The target is ribosome maturation factor RimM: MTSDVELLIGRVVKAHGIRGEVAVDITTDEPDIRFAIGEVLTGKQAGKQHQLTIAKARAHQGRLLITFKEISDRNAAESLRGTQFFAPPLEDDEDDDGFYDHELEGLHVIHNGADIGTVTEITHGPAGTLLTVTLNSGKEAMIPFVHAIVPDVDLDAGQLTITPPDGLLEL

The starting nanobody, numbered sequentially along its chain: QLQLVESGGGLVQAGGSLRLSCTASGSTDIAGWFRQGPGKEREFVASIYWGGTSTYYVDSVKGRFTISRDNAKNTLYLQMNSLKSEDTAVYYCAALSIRGDEATLHWGKGTRVTVSS

All structures and binding changes here come from computer predictions, and none was measured at the bench.

The first candidate puts phenylalanine in place of the nanobody's Tyr49, and predicted binding stays about level. Either ring rests against the target's Leu130, which suggests the tyrosine hydroxyl adds little. The starting design remains the incumbent, the best so far and the base for the next candidate.

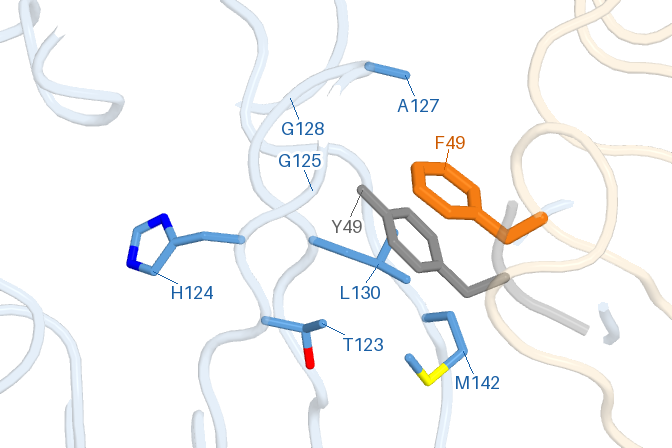
Phenylalanine (orange) in place of Tyr49 (gray), with target residues including Leu130 and Met142 in blue. The close-ups each come from a single predicted structure, whose polar contacts are dashed; some don't hold up in repeat predictions, and the text doesn't count them.

Serine in place of Tyr49 brings a predicted gain. The small side chain only grazes the target's Leu130 and Met142, the pose shifts, and the nanobody's Ser47 loses its hydrogen bond to the backbone of RimM's Leu171. Lost contacts hardly explain a gain, but removing the ring may let the nanobody settle more comfortably. Ser49 is carried forward.

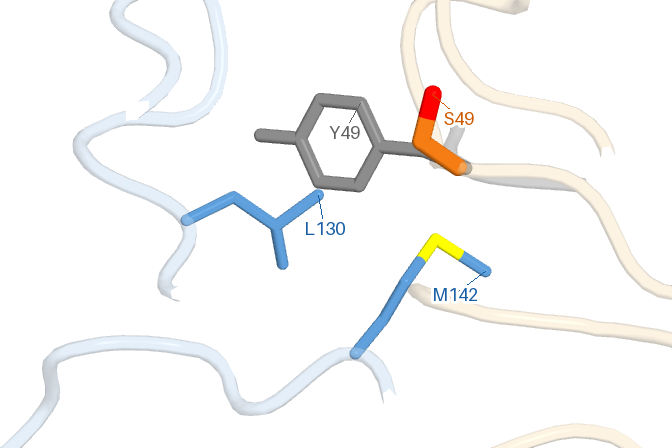
Serine in place of Tyr49, near target Leu130 and Met142.

With isoleucine in place of Ser54, the result is a predicted gain. Serine scarcely reaches the target's Thr123 and Met142, whereas isoleucine lies against both, probably burying more nonpolar surface. This candidate becomes the incumbent.

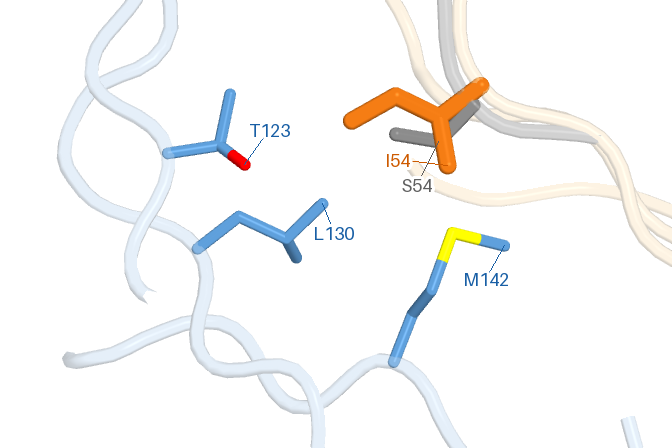
Isoleucine in place of Ser54, with target Thr123 and Met142.

Valine in place of Ser47, together with methionine in place of Leu96, produces a large predicted loss. Valine keeps serine's contact with RimM's Leu171 and adds Met142. Methionine keeps the target's Pro144 and Pro165 and adds Ile149 and Leu168, while the nanobody's Ala103 loses Pro165. The added contacts may reflect crowding, though neither substitution can be blamed alone.

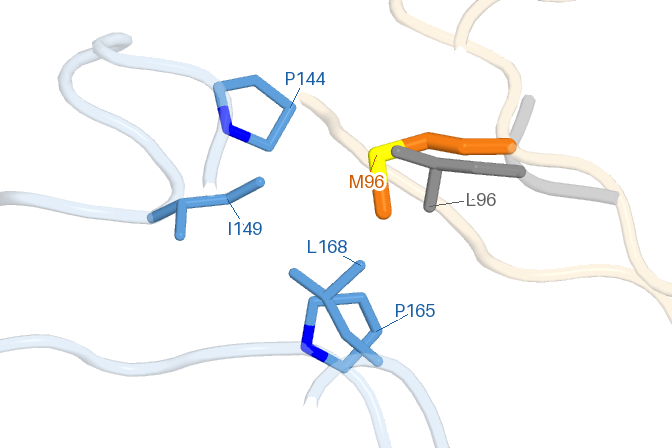
Methionine in place of Leu96, among target Pro144, Ile149, Pro165 and Leu168.

Tyrosine in place of Leu96 causes a large predicted loss. Leucine fits against the target's Pro144 and Pro165, but with tyrosine the nanobody cannot be placed reliably. A long ring with a polar tip is probably too much for this nonpolar space.

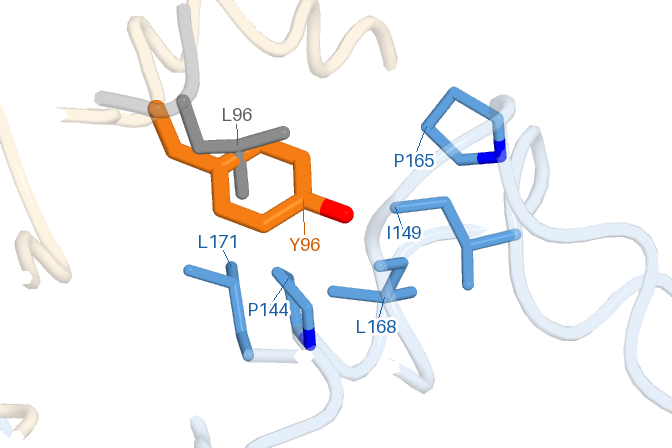
Tyrosine in place of Leu96, with target Pro144, Pro165 and Leu168.

Pairing leucine in place of Ile30 with methionine in place of Ile98 gives a predicted loss. Position 30 keeps RimM's Met142 and Leu171 but gives up Leu130 and Pro144, while position 98 trades Val146 for Ala127, Gly128 and Leu130. The pose shifts, and new contacts, including a salt bridge from the nanobody's Arg42 to the target's Asp166, apparently fail to compensate.

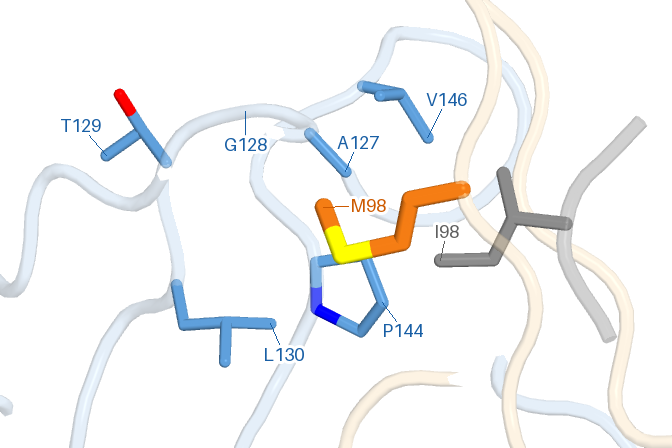
Methionine in place of Ile98, near target Ala127, Leu130, Pro144 and Val146.

Proline in place of Trp50 and aspartate in place of Gly51 together yield a predicted gain. Tryptophan touches Pro126 and Ala127 in a target loop; proline keeps only Ala127, and the aspartate brushes Pro126. The contacts offer no clear explanation, although both substitutions restrict backbone motion and might steady the nanobody's loop. They join the incumbent as a pair.

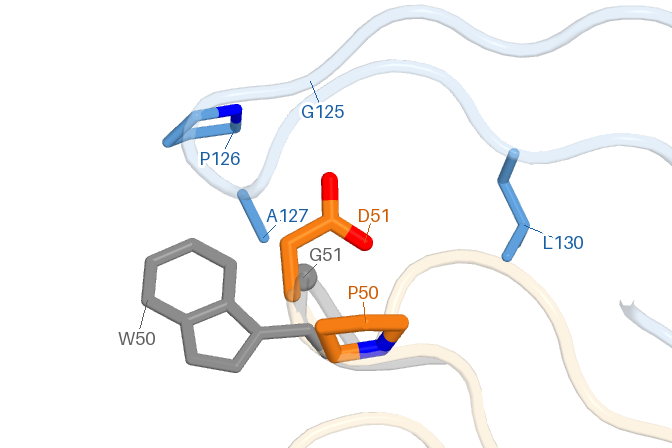
Proline and aspartate in place of Trp50 and Gly51, beside target Pro126 and Ala127.

Leucine in place of both Gly32 and Ala103 leads to a large predicted loss. In the incumbent, glycine lies just within reach of RimM's Leu171, and alanine nestles against its Ile149 and Pro165. The candidate has no dependable binding pose, perhaps because one or both sites lack room for leucine.

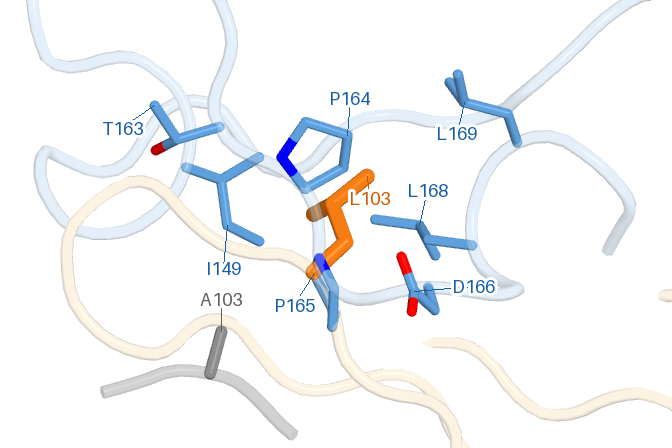
Leucine in place of Ala103, with target Ile149 and Pro165.

Putting leucine in place of Ser49 results in a predicted loss. Leucine makes fuller contact with the target's Leu130, but the nanobody's Ile30 loses that same residue, and its Ile54 comes away from RimM's Thr123 and Met142. As with the aromatic rings, bulk at position 49 seems to hinder the overall fit.

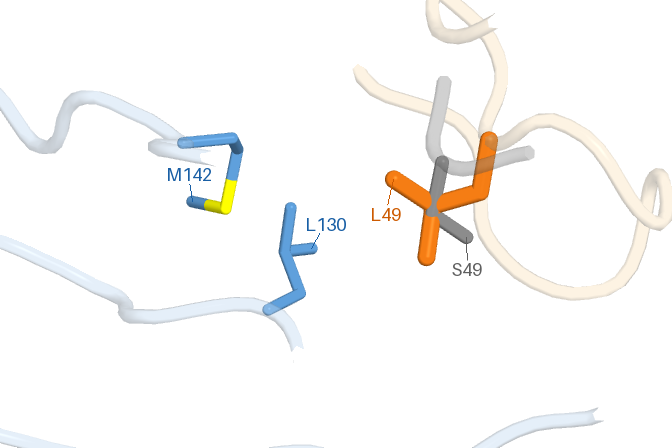
Leucine in place of Ser49, near target Leu130 and Met142.

Alanine in place of Ile30, combined with asparagine in place of Glu102, registers a predicted loss. Isoleucine spans the target's Leu130, Met142, Pro144 and Leu171, while alanine merely skims Met142 and Leu171. The nanobody's Ile54 also loses Met142. Position 102 hardly meets RimM's Ala148 in either form, so the shortened side chain at 30 is the likelier cause, though it is not tested alone.

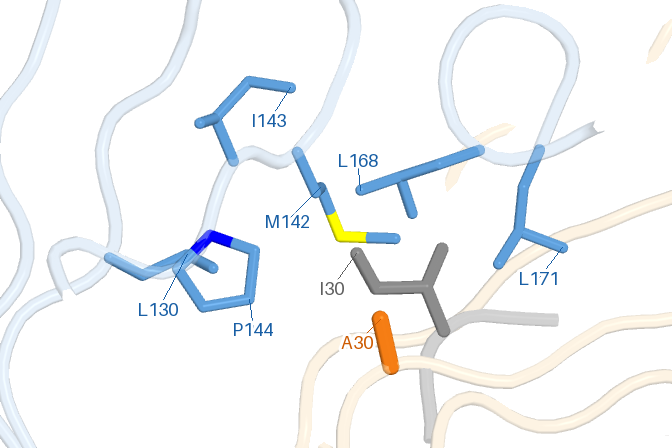
Alanine in place of Ile30, among target Leu130, Met142, Pro144 and Leu171.

Aspartate in place of Ser49 leaves predicted binding essentially unchanged. Like serine, it makes only glancing contact with RimM's Leu130 and Met142, consistent with a preference for short, polar side chains here. The nanobody's Asp51 gains contact with the target's Pro126 and a hydrogen bond to the backbone of Ala127, without evident benefit. Ser49 stays.

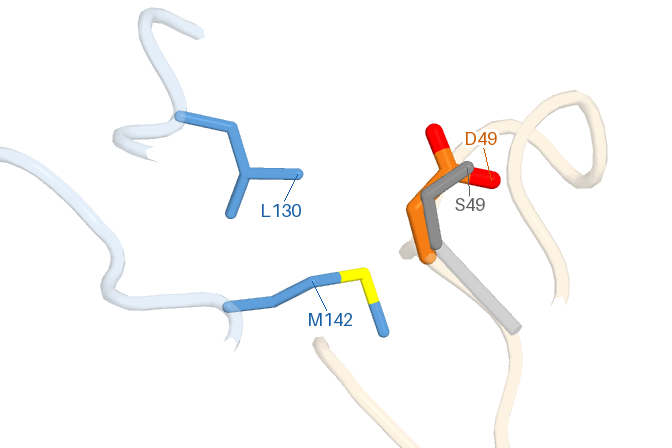
Aspartate in place of Ser49, beside target Leu130 and Met142.

For phenylalanine in place of Ile48, the outcome is a large predicted loss. Both residues have only marginal contact with RimM's Met142, and the nanobody's Ser47 even regains its hydrogen bond to the target's Leu171 backbone. These contacts do not explain the loss; the ring may disturb the nanobody's own packing.

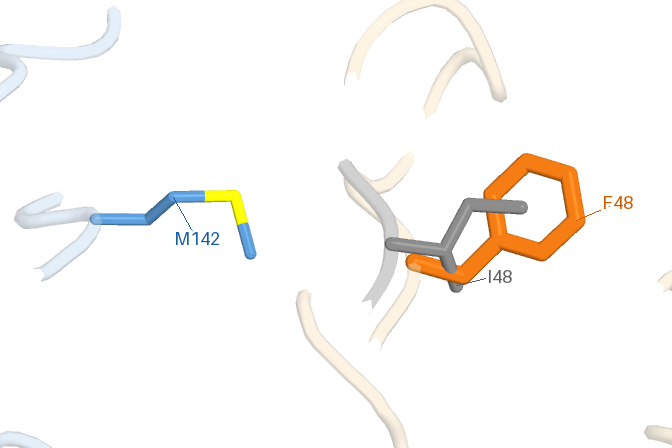
Phenylalanine in place of Ile48, with target Met142.

Histidine in place of Asp29 makes no real difference to predicted binding. The ring leans on the target's Pro144, which aspartate only approaches, but that extra contact appears to count for little. The incumbent stands.

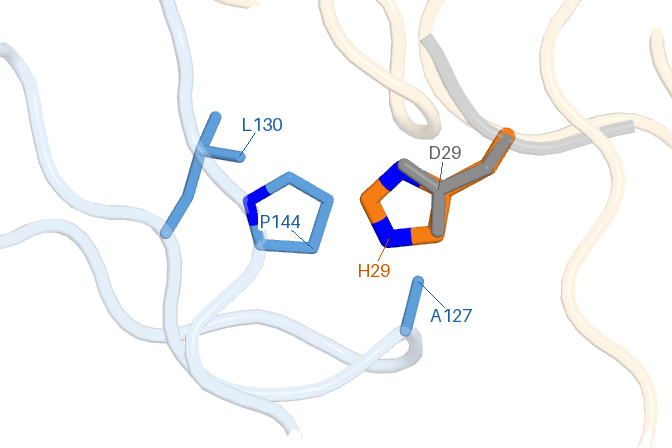
Histidine in place of Asp29, near target Ala127, Leu130 and Pro144.

Isoleucine in place of Leu105 is a predicted draw. It retains RimM's Pro165 and Gly167 and picks up Leu168, while the nanobody's Leu96 loses Pro165 and Leu168. Hydrophobic contact seems simply to be redistributed, and Leu105 is kept.

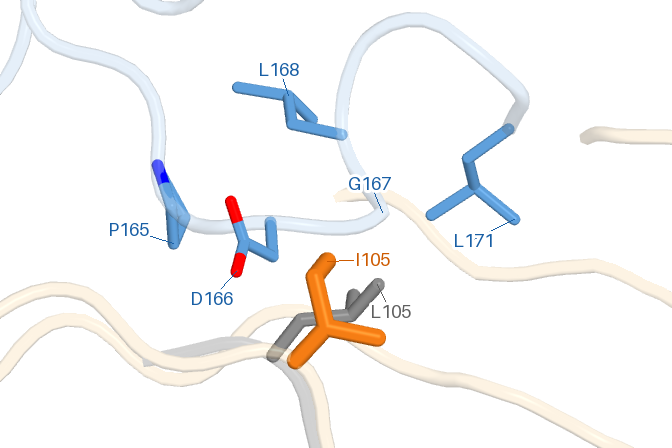
Isoleucine in place of Leu105, with target Pro165, Gly167 and Leu168.

Valine in place of Leu96 comes out as a predicted loss. Leucine reaches the target's Pro144, Pro165 and Leu168, whereas the shorter valine only brushes Leu168 and Leu171. Taken with the tyrosine and methionine candidates, this suggests a space closely matched to leucine's size and shape.

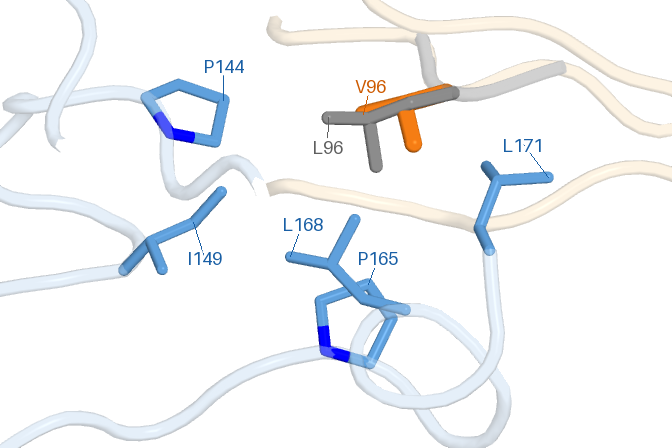
Valine in place of Leu96, among target Pro144, Pro165, Leu168 and Leu171.

With serine in place of Ala31, predicted binding holds steady. Both small residues sit at the fringe of RimM's Leu171, and the hydroxyl finds no partner on the target. The incumbent keeps its alanine.

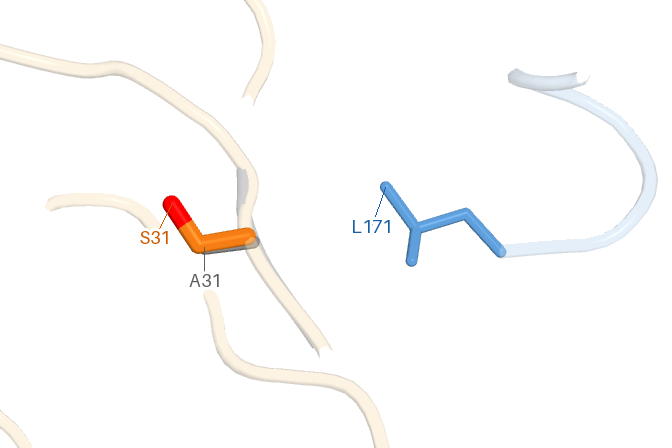
Serine in place of Ala31, near target Leu171.

Leucine in place of Gly32 plus histidine in place of Tyr56 amounts to a predicted loss. Histidine preserves tyrosine's contacts with the target's Glu140 and Met142 and adds a hydrogen bond to Glu140, and the nanobody's Arg42 forms a salt bridge with RimM's Glu170. However, Leu32 finds no consistent contact, and the nanobody's Ile30, Phe34 and Ser47 all lose the target's Leu171. Bulk at position 32 may displace that residue, though the histidine's role cannot be separated out.

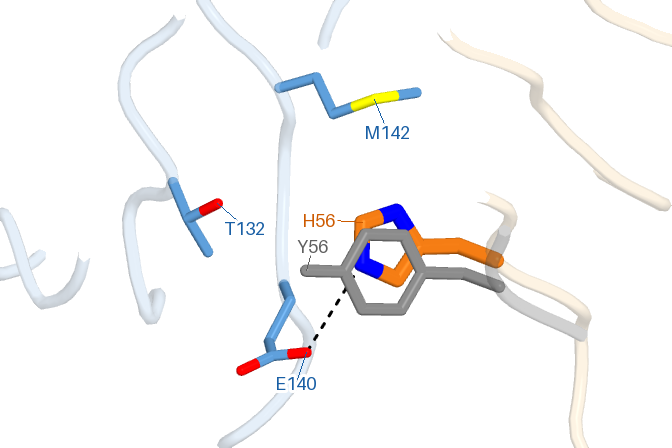
Histidine in place of Tyr56, beside target Thr132, Glu140 and Met142.

Methionine in place of Ile30 with phenylalanine in place of Ile98 gives a predicted loss. Methionine exchanges RimM's Leu130 for Ile143 and Leu168, and phenylalanine extends beyond the target's Pro144 to Val146 and Ile149. The wider reach does not account for the result; the compact, branched shape of isoleucine may suit one or both sites better.

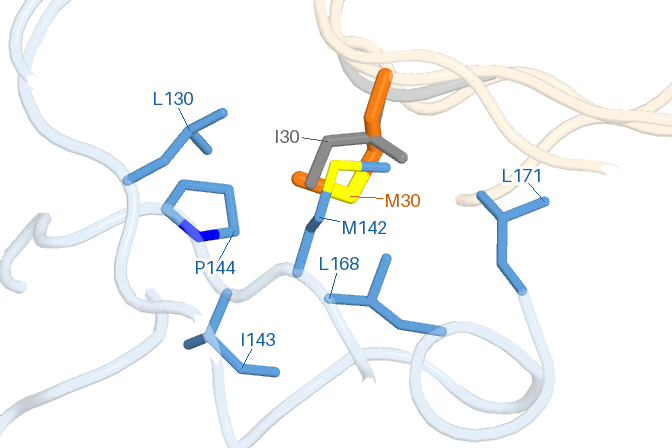
Methionine in place of Ile30, among target Leu130, Met142, Ile143 and Leu168.

The best design of the series carries Ser49, Pro50, Asp51 and Ile54. It shows a large predicted gain over the start, and its interface is modelled with confidence.

Its sequence is: QLQLVESGGGLVQAGGSLRLSCTASGSTDIAGWFRQGPGKEREFVASISPDGTITYYVDSVKGRFTISRDNAKNTLYLQMNSLKSEDTAVYYCAALSIRGDEATLHWGKGTRVTVSS

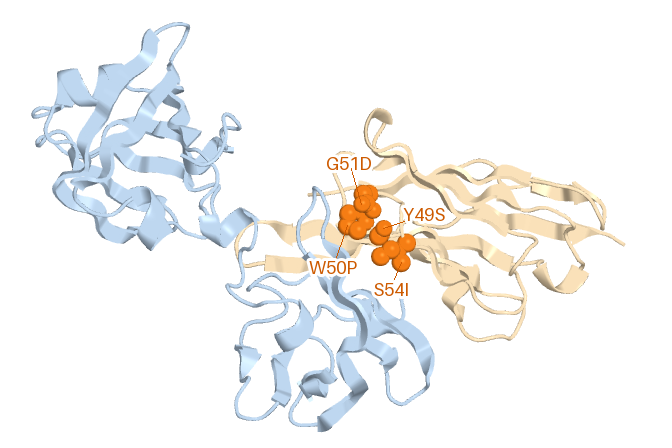
The final complex, with RimM in pale blue, the nanobody in pale orange, and Ser49, Pro50, Asp51 and Ile54 as orange spheres.

The predictions favor a binder that covers RimM's nonpolar surface with closely fitted side chains. The nanobody's Ile30 spans the target's Leu130, Met142, Pro144 and Leu171, and its Leu96 meets Pro144, Pro165 and Leu168. Leucine beats both valine and tyrosine at 96, and isoleucine beats serine at 54, against RimM's Thr123 and Met142. Isoleucine also looks preferable at 30 and 98, though that evidence comes only from paired substitutions.

Around this center, the nanobody's Phe34, Phe44 and Ser47 hold the target's Leu171, Tyr56 covers its Glu140 and Met142, and Ala103 and Leu105 flank its Pro165. In the nanobody's loop, the predictions favor a short, polar residue at 49 and the proline and aspartate pair at 50 and 51.

They disfavor bulk at 49, phenylalanine at 48 and, less certainly, leucine at 32 or 103. Added contacts alone are a poor guide, since candidates with new salt bridges or hydrogen bonds can still show a predicted loss when the existing hydrophobic fit is disturbed.